Editing an antibody Fv against Shigella sonnei IpgF

The target, protein IpgF: ADCWDKAGERYNIPSSLLKAIAEKESGFNKFAVNVNNNGSKDYGIMQINDFHSKRLREMGYSEEMLISHPCLSVHYAAKLLNEFMMMYGRGWEAVGAYNAGTSPKKKKERLKYAEDIYRRYLRIAAESKQNNRRI

The starting Fv, numbered sequentially along each chain: VH: QVQLVQSGAEVKKPGASVKVSCKASGYTFTEGEIHWVRQAPGQGLEWMGRIILAVNTIKYAPRLQDRVTMTRDTSTSTVYMELSSLRSEDTAVYYCARLTVDPDSYWGQGTTVTVSS VL: DVVMTQSPLSLPVTLGQPASISCKSSQSVVDDAGYNFLNWFQQRPGQSPRRLIYWGSRRASGVPDRFSGSGSGTDFTLKISRVEAEDVGVYYCMQDLDTPYTFGQGTRLEIK

Structure prediction before any mutation:
């Protein structure tokens, strides 16, 4: 089982959903680094914001490891998404929070992100089933 | 298997409203998208809007957004489309359709709405 | 709004011969992942439409392999390698990248 399946199983999140987020965030580029308007940075395949750096270091990880260990990024993203699901329920607004955060003022932004991920998720899930049927 | 069954034909006067139902079965109602598409006599297809049930969002065609409302009732697995301030040019067959990225598409049988004085 | 332009609008074809329908969009229908958000629908006389092709070239379930879609960006083609009597109807392209989703005008395929 690959990192997507392991992280998904740990948090009861479809691996296709984690892949949909990776596609939107980085195009599956584990080396991606983006600088936000406020000067913060998003690292790696899942674009983990450096807002999380303190918690990552307390867990024994560095920002550089989000790039050098893409499975760490995938696992941490699944952890974050699960935390949002505890706040919003196991639905698509929680997915939106991955990008837009949890401010009550940002519901439209959460739903816009969620729609994008939903469309990617359906495509990735459908392609996975088609490949399995061929095997 | 997947079925979309629509309410029956309607005859309306200009200025009235019509509400067409679309009952889904054979799949998990809260997954996928339901679109509304209409076809005036002898004409092509016009997209009216869609509801993404999983995300709970709706988009309307801008031409119609002041007059169209789409709602759902999860307990009956039914989506509704209501078109107000009807005009003669709203005479059409109204289709609901499940148009996800799923390889298949599923369409209702169509609901004829006739607007005449 | 993305305008979808089909040609021809009327297509008489002899049974067993190929048919080809063009669809051009006023702007690209490709997303950032490289997928073409272009569909082809068939509407047989008196019936609801059905999808033949999605993502520009993928056949929907149960669609015979004599139907194929090709193209990318703004130029797309639906081909029928050997037209059968059951292929009579109107064919529509549709983009679903940007709302409002839009259809082409339709191409009426008839047997001569």
């Amino acid at each position: 089982a690959d990192c997507w399946d392991k992280a998904g199983e740990r948090y009861n999140i479809p691996s296709s959903l984690l892949k949909a987020i990776a596609e939107k965030e980085s195009g599956f580029n584990k080396f991606a680094v983006n600088v936000n308007n406020n000067g913060s940075k998003d690292y790696g395949i899942m674009q983990i914001n450096d807002f999380h750096s303190k918690r990552l270091r307390e867990m024994g990880y560095s920002e550089e490891m989000l790039i050098s260990h893409p499975c760490l990024s995938v696992h941490y993203a699944a952890k974050l998404l699960n935390e949002f699901m505890m706040m919003y329920g196991r639905g698509w607004e929680a997915v939106g929070a991955y990008n837009a955060g949890t401010s009550p003022k940002k519901k439209k932004e959460r739903l816009k992100y969620a729609e994008d991920i939903y469309r990617r998720y359906l495509r990735i899930a459908a392609e996975s089933k088609q490949n399995n049927r061929r095997i | 298997q997947v079925q979309l069954v629509q309410s029956g034909a309607e005859v309306k006067k200009p200025g009235a409203s019509v509400k067409v139902s679309c009952k889904a079965s054979g799949y998990t109602f809260t997954e996928g998208e339901i679109h509304w598409v209409r076809q005036a006599p002898g004409q092509g297809l016009e997209w009216m809007g869609r509801i993404i049930l999983a995300v709970n969002t709706i988009k309307y065609a801008p031409r119609l957004q002041d007059r169209v409302t789409m709602t759902r009732d999860t307990s009956t697995s039914t989506v509704y489309m209501e078109l107000s301030s009807l005009r003669s040019e709203d005479t059409a067959v109204y289709y609901c359709a499940r148009l996800t990225v799923d390889p298949d598409s599923y369409w209702g049988q169509g609901t004829t709405v006739t607007v005449s004085s | 709004d993305v305008v979808m332009t089909q040609s021809p609008l009327s297509l008489p074809v002899t049974l067993g011969q190929p048919a080809s329908i063009s669809c051009k969009s006023s702007q690209s229908v490709v997303d950032d992942a490289g997928y073409n958000f272009l569909n082809w629908f068939q509407q047989r006389p008196g019936q609801s439409p059905r999808r033949l092709i999605y993502w520009g070239s993928r056949r929907a379930s149960g669609v015979p392999d004599r139907f194929s879609g090709s193209g990318s960006g703004t130029d797309f083609t639906l081909k029928i390698s050997r037209v059968e009597a059951e292929d009579v109807g109107v064919y529509y392209c549709m983009q679903d990248l940007d709302t409002p989703y839009t259809f082409g005008q339709g191409t009426r395929l008839e047997i001569k």

Every structure and binding effect here is a computed prediction, not a measurement.

Problem: With the starting Fv as the baseline, should heavy I52V be avoided?

Solution: Probably, since predicted binding seems to drop, and the baseline stays. Heavy Ile52 rests against target Glu115 and Tyr118, whereas the shorter valine reaches only the tyrosine. Light Arg58 also loses its salt bridge to target Glu127.

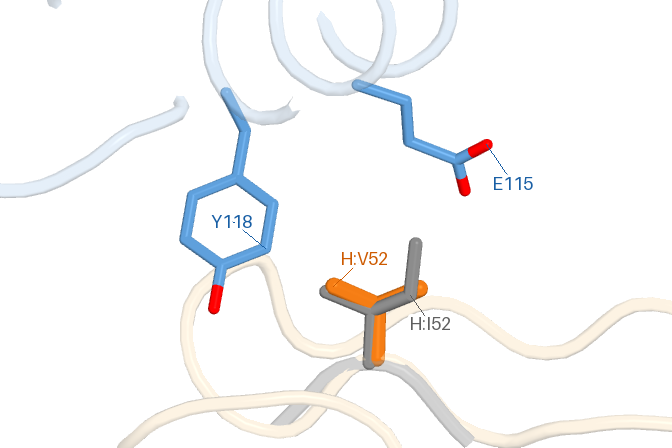
Heavy I52V beside target Glu115 and Tyr118, with the old side chain gray, the new one orange and target residues blue. Each close-up shows one of several predicted models, with close polar atoms joined by dashes; the discussion ignores those that don't recur across predictions.

Problem: How should the heavy A54I mutant rank against the baseline?

Solution: Below it in predicted binding. Isoleucine keeps alanine's contact with target Tyr118 and adds target Trp92, but heavy Val55 and Thr57 lose target Ala114 and Leu111, respectively. The extra bulk may displace its neighbors.

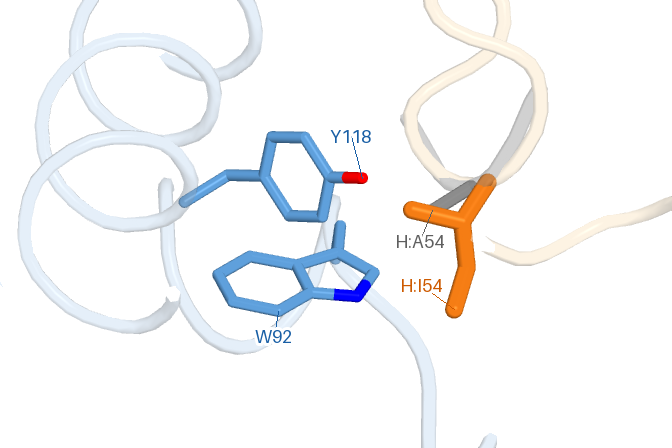
Heavy A54I with target Trp92 and Tyr118.

Problem: If light Y101D is introduced, does binding go down?

Solution: Yes, it is predicted to drop. Light Tyr101 only grazes target Arg119, but aspartate makes no lasting contact, and light Asp96 loses its backbone hydrogen bond to that arginine. The ring may help support its loop.

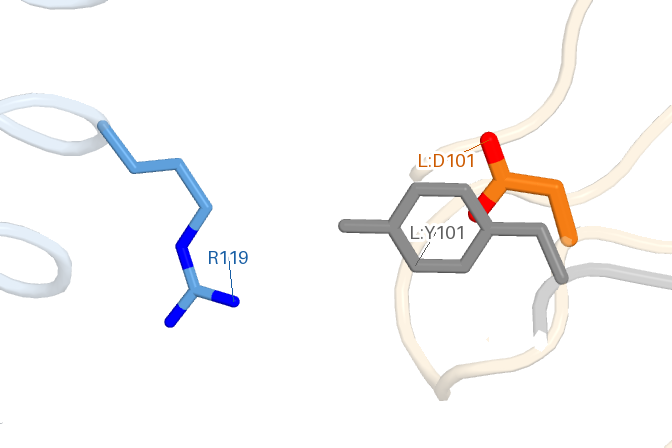
Light Y101D with target Arg119.

Problem: If heavy V101P + light A33V + light F37R were made, would binding suffer?

Solution: No, predicted binding improves slightly, and this mutant becomes the baseline. Heavy Pro101 settles against target Leu122, which valine only brushed, and heavy Thr100 joins it. Light Val33 keeps alanine's contact with target Glu23. Replacing phenylalanine, light Arg37 brings a possibly repulsive charge near target Arg119 and Arg123. No single edit can be credited.

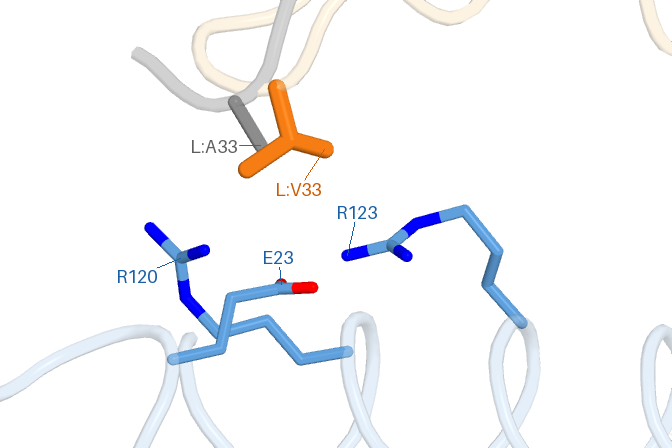
Light A33V with target Glu23, Arg120 and Arg123.

Problem: Does light V33A compromise binding?

Solution: No, predicted binding is about the same, and the baseline keeps valine. Alanine touches target Glu23 more lightly, while other contacts come and go. This reversal suggests that light Val33 contributes little to the preceding gain.

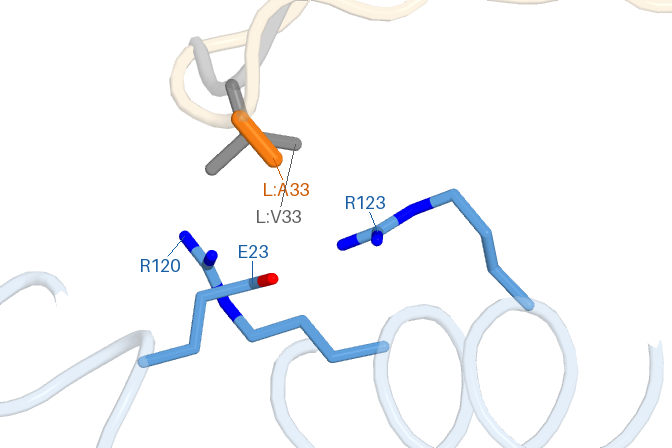
Light V33A with target Glu23, Arg120 and Arg123.

Problem: Is heavy E31D + heavy N56D + heavy T100G expected to increase affinity?

Solution: No, a decrease is expected. Heavy positions 31 and 56 have little or no target contact before or after. Glycine, lacking a side chain, gives up the packing of heavy Thr100 against target Leu122, and light Tyr35 loses its hydrogen bond to target Glu127. Both losses also occur in the neutral light V33A mutant, so they cannot fully explain the drop.

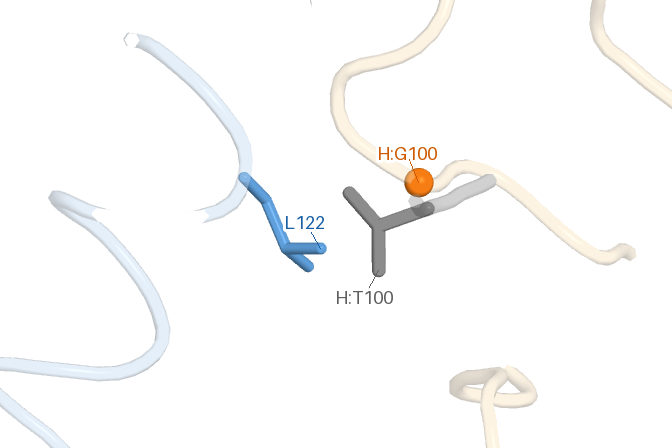
Heavy T100G with target Leu122.

Problem: Should heavy V55I + heavy T57S + heavy T100G be avoided?

Solution: Yes, predicted binding drops. Heavy Val55 fits against target Trp92, Ala114, Glu115 and Tyr118, and the larger isoleucine loses the alanine and tyrosine. Heavy Ser57 keeps threonine's hydrogen bond to target Glu115 but, a methyl group short, leaves target Leu111. Heavy Gly100 scarcely reaches target Leu122. Poorer nonpolar fit is a plausible shared cause.

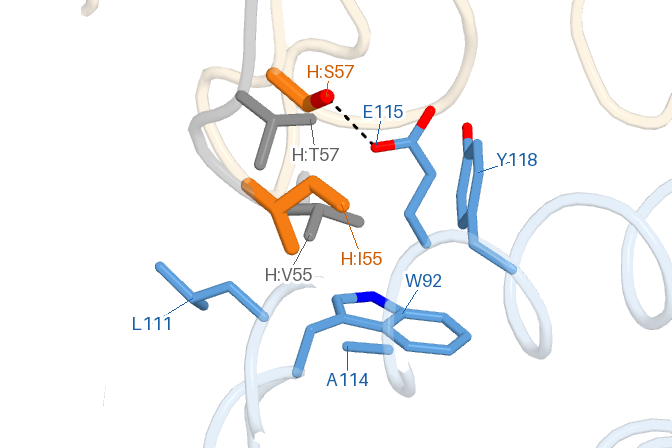
Heavy V55I + heavy T57S with target Trp92, Leu111, Ala114, Glu115 and Tyr118.

Problem: How should heavy I52N + light Y35D + light W55I rank against the baseline?

Solution: Below it in computed binding. Heavy Asn52 retains target Tyr118 but loses target Glu115. Light Tyr35 lies against target Arg123 and hydrogen-bonds to target Glu127, whereas aspartate confronts that glutamate with another negative charge. Light Ile55 loses tryptophan's contacts with target Arg123 and Ala126. Any of these may contribute.

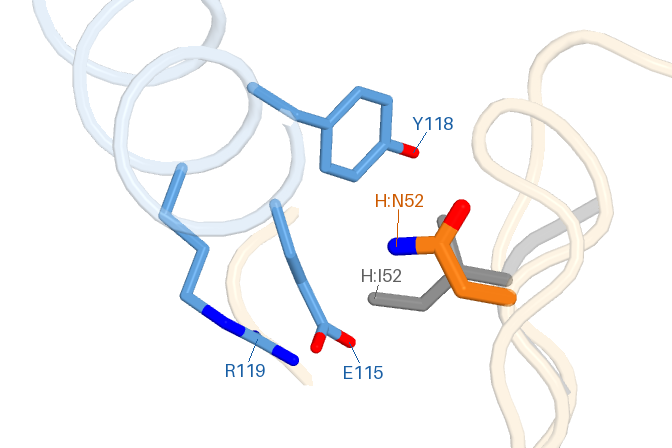
Heavy I52N with target Glu115, Tyr118 and Arg119.

Problem: If light Y35Q is introduced, does binding go down?

Solution: Yes, modelled binding falls. Glutamine only skims target Arg123 and Glu127, where tyrosine packs against both and hydrogen-bonds to the glutamate. This lone edit suggests that polarity is not enough: the site seems to favor a broad ring with a well-placed hydroxyl.

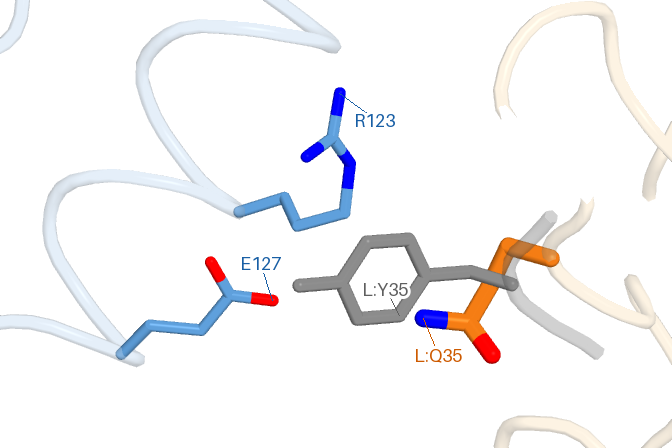
Light Y35Q with target Arg123 and Glu127.

Problem: If heavy G32S + light V29L + light R37L were made, would binding suffer?

Solution: No, predicted binding improves, making this the new baseline. Heavy position 32 still just grazes target Tyr118, and light position 29 still has no stable contact. Neutral light Leu37 removes the positive charge beside target Arg119 and Arg123, and light Arg58 gains a hydrogen bond to target Gln130. Relief of repulsion is a likely reason, though the edit is not tested alone.

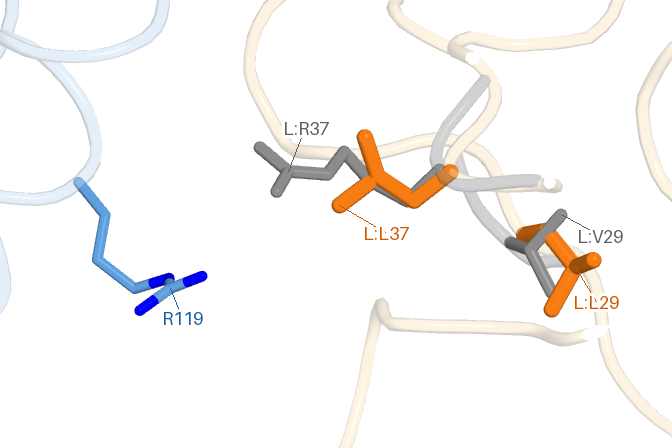
Light R37L + light V29L with target Arg119.

Problem: Does heavy P103D compromise binding?

Solution: No, it slightly strengthens predicted binding and joins the baseline. Proline brushes target Lys129, while aspartate has no consistent partner. Neighboring heavy Asp102 now rests against target Ala126, so the benefit may come indirectly from loop shape.

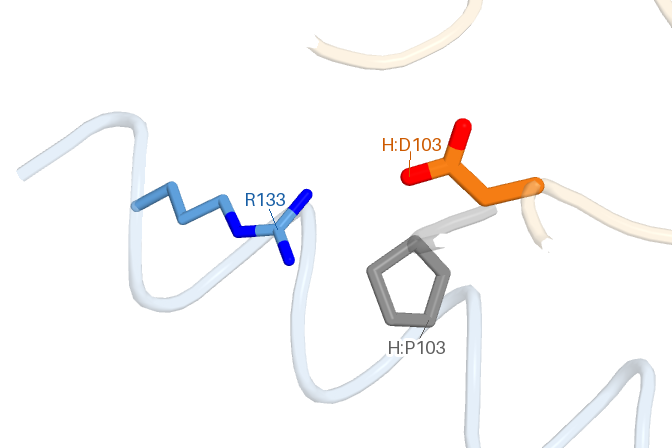
Heavy P103D with target Arg133, the old binder overlaid on the new pose.

Problem: Is heavy I52H + heavy P101E + light W55Y expected to increase affinity?

Solution: No, affinity is expected to fall. Heavy His52 loses isoleucine's packing against target Glu115, and light Tyr55 keeps target Arg123 but lacks tryptophan's reach to target Glu127. Heavy Glu101 gains a hydrogen bond to target Tyr118 and firmer contact with target Leu122, apparently without offsetting the losses.

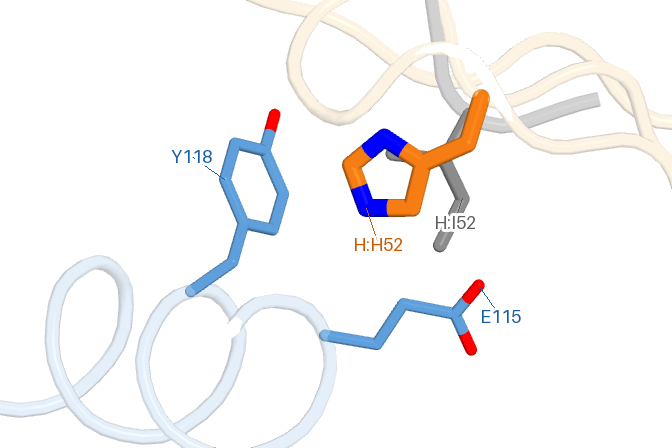
Heavy I52H with target Glu115 and Tyr118.

Problem: Should heavy S32F be avoided?

Solution: No, it gives predicted binding a slight boost and is carried forward. Like serine, phenylalanine only skims target Tyr118, but adjacent heavy Glu33 now packs against that ring. The larger residue may help position its neighbor.

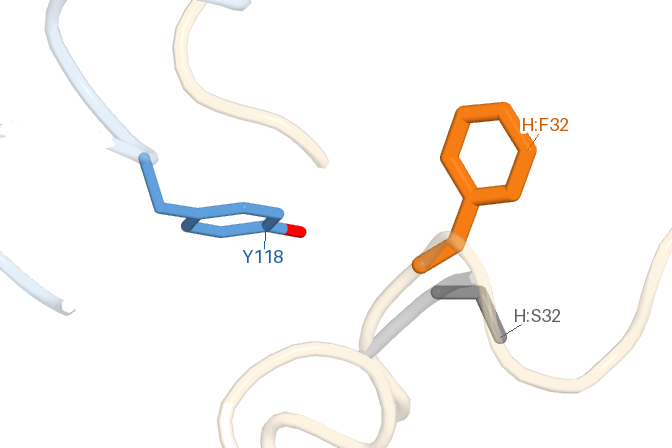
Heavy S32F with target Tyr118.

Problem: How should heavy P101A + light V33G + light R58K rank against the baseline?

Solution: Far below it in predicted binding. Heavy Ala101 gives up proline's current contact with target Arg119, and light Gly33 hardly reaches target Glu23. Light Lys58 still touches target Gln130 but loses arginine's hydrogen bond to it and the salt bridge to target Glu127. Arginine's branched tip may matter beyond its charge, although the edits' effects cannot be separated.

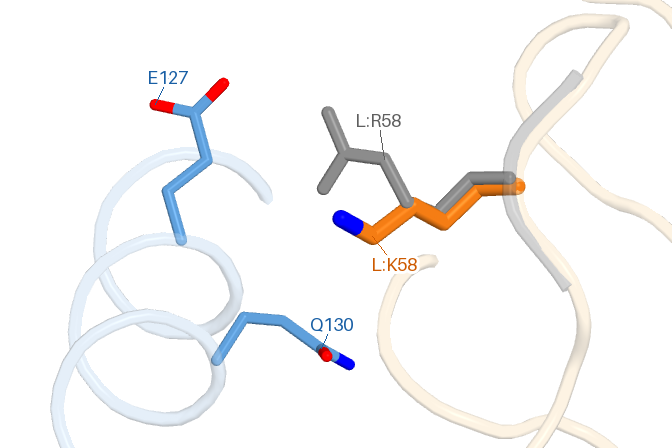
Light R58K with target Glu127 and Gln130.

Problem: If heavy P101V + light L29V + light L37M is introduced, does binding go down?

Solution: No, it is predicted to hold steady, and the baseline stays. Heavy Val101 keeps target Arg119 and adds target Leu122 and Arg123. Light position 29 remains out of contact, and light Met37, like leucine, just brushes target Arg119. Added contacts need not mean a better design.

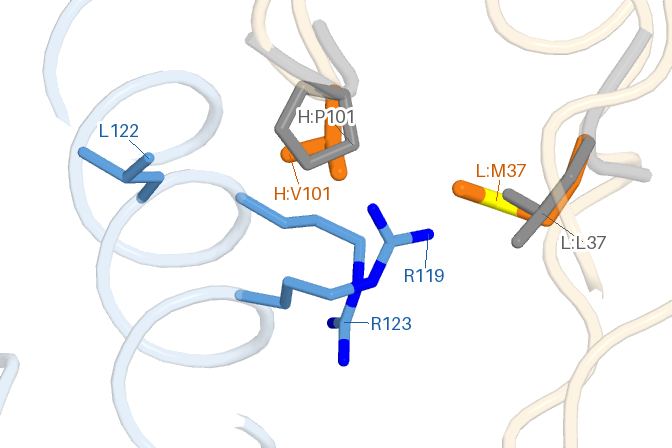
Heavy P101V + light L37M with target Arg119, Leu122 and Arg123.

Problem: If heavy V55N + light Y35E + light W55E were made, would binding suffer?

Solution: Yes, predicted binding suffers badly. The mutant cannot be placed reliably on the target, so its contacts are unknown. Plausibly, polar asparagine suits the patch around target Trp92 less well than valine, while the glutamates replace rings lying on target Arg123 and Glu127 with charges that repel the latter.

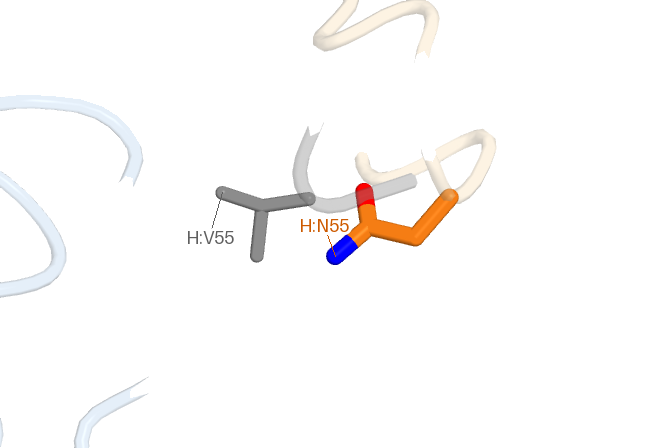
Heavy V55N, the old binder overlaid on the new pose, with no target residues drawn.

Problem: Does heavy P101V + heavy S105A + light V33A compromise binding?

Solution: No, computed binding is essentially intact, and the baseline is unchanged. Heavy Val101 trades proline's contact with target Arg119 for target Leu122 and Arg123. Heavy position 105 has no stable partner either way, and light Ala33 still meets target Glu23. These modest swaps appear tolerated.

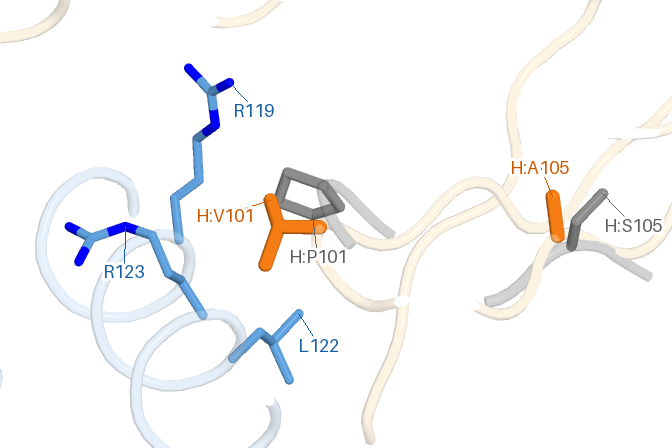
Heavy P101V + heavy S105A with target Arg119, Leu122 and Arg123.

Problem: Is heavy T57H + heavy P101Y + light W55K expected to increase affinity?

Solution: No, a large decrease is expected, and the modelled complex is too uncertain to show new contacts. Bulky rings may fit poorly where heavy Thr57 meets target Leu111 and Glu115 and where heavy Pro101 meets target Arg119. Lysine also puts a positive charge where light Trp55 lies against target Arg123.

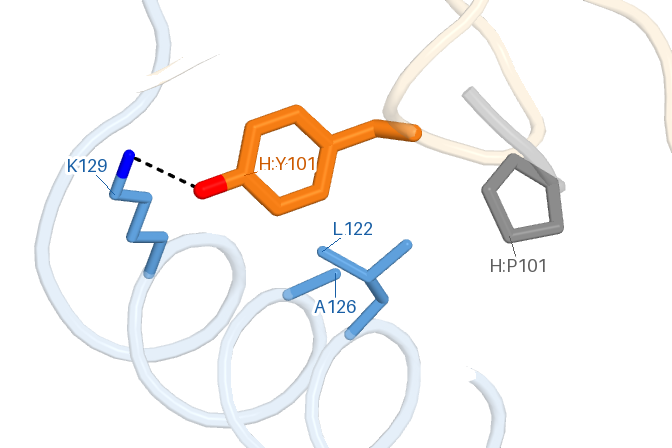
Heavy P101Y with target Leu122, Ala126 and Lys129, the old binder overlaid on the new pose.

Problem: Should heavy R50H + heavy I52N + heavy A54F be avoided?

Solution: Yes, predicted binding drops sharply, and no dependable bound arrangement emerges. Histidine, shorter and mostly neutral, probably cannot keep the salt bridge from heavy Arg50 to target Glu115. Asparagine removes nonpolar surface facing target Glu115 and Tyr118, and phenylalanine may crowd the spot where heavy Ala54 meets that tyrosine.

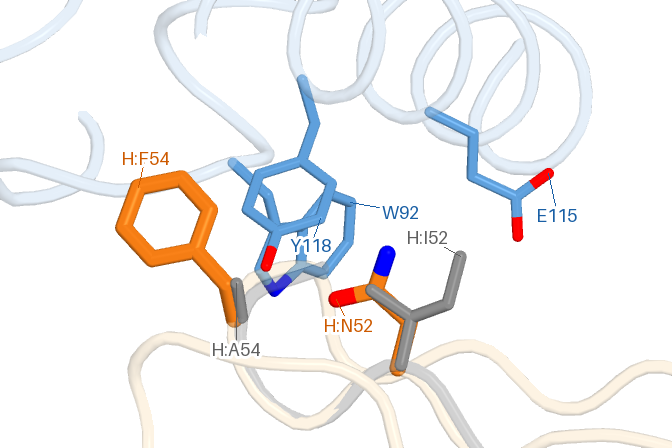
Heavy I52N + heavy A54F with target Trp92, Glu115 and Tyr118.

The best design is the baseline reached with heavy S32F. Relative to the start it carries heavy G32F + heavy V101P + heavy P103D + light V29L + light A33V + light F37L. Its predicted binding is far better, and its interface is modelled with confidence.

Its sequence: VH: QVQLVQSGAEVKKPGASVKVSCKASGYTFTEFEIHWVRQAPGQGLEWMGRIILAVNTIKYAPRLQDRVTMTRDTSTSTVYMELSSLRSEDTAVYYCARLTPDDDSYWGQGTTVTVSS VL: DVVMTQSPLSLPVTLGQPASISCKSSQSLVDDVGYNLLNWFQQRPGQSPRRLIYWGSRRASGVPDRFSGSGSGTDFTLKISRVEAEDVGVYYCMQDLDTPYTFGQGTRLEIK

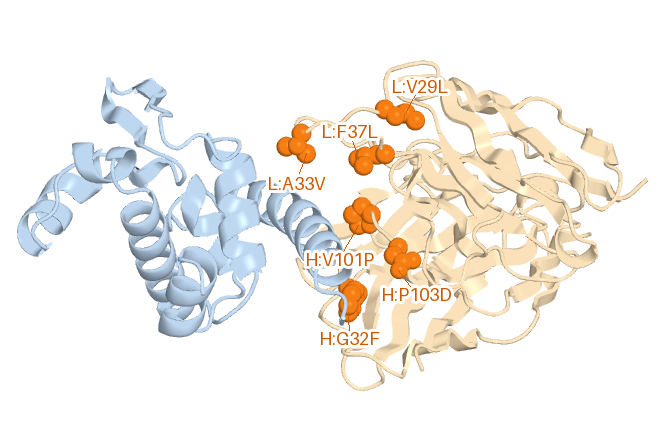
The whole final complex, with the target pale blue, the binder pale orange and side chains that differ from the start as orange spheres.

The predictions favor a close fit around a helical face of IpgF. Near target Trp92, Leu111, Glu115 and Tyr118, that means precisely sized nonpolar residues in heavy Ile52, Ala54 and Val55, with heavy Arg50 and Thr57 giving target Glu115 a salt bridge and a hydrogen bond. Around target Arg123, Glu127 and Gln130, they favor the aromatic rings of light Tyr35 and Trp55 and the long, charged side chain of light Arg58. Every mutant altering these positions appears worse, although only heavy 52, heavy 54 and light 35 are tested alone.

Between these patches, heavy Glu33 meets target Tyr118, heavy Thr100 meets target Leu122, light Asp32 pairs with target Arg120, and light Asp96 and Tyr101 hydrogen-bond to target Arg119. The predictions accept proline or valine at heavy 101, alanine or valine at light 33, and uncharged leucine or methionine at light 37. They slightly favor heavy Phe32 and Asp103, which seem to act through their neighbors. They argue against extra bulk at heavy 54, stripping side chains down to glycine at contact sites, replacing the light chain's contacting rings, and placing negative charge near target Glu127 or positive charge near target Arg119 and Arg123.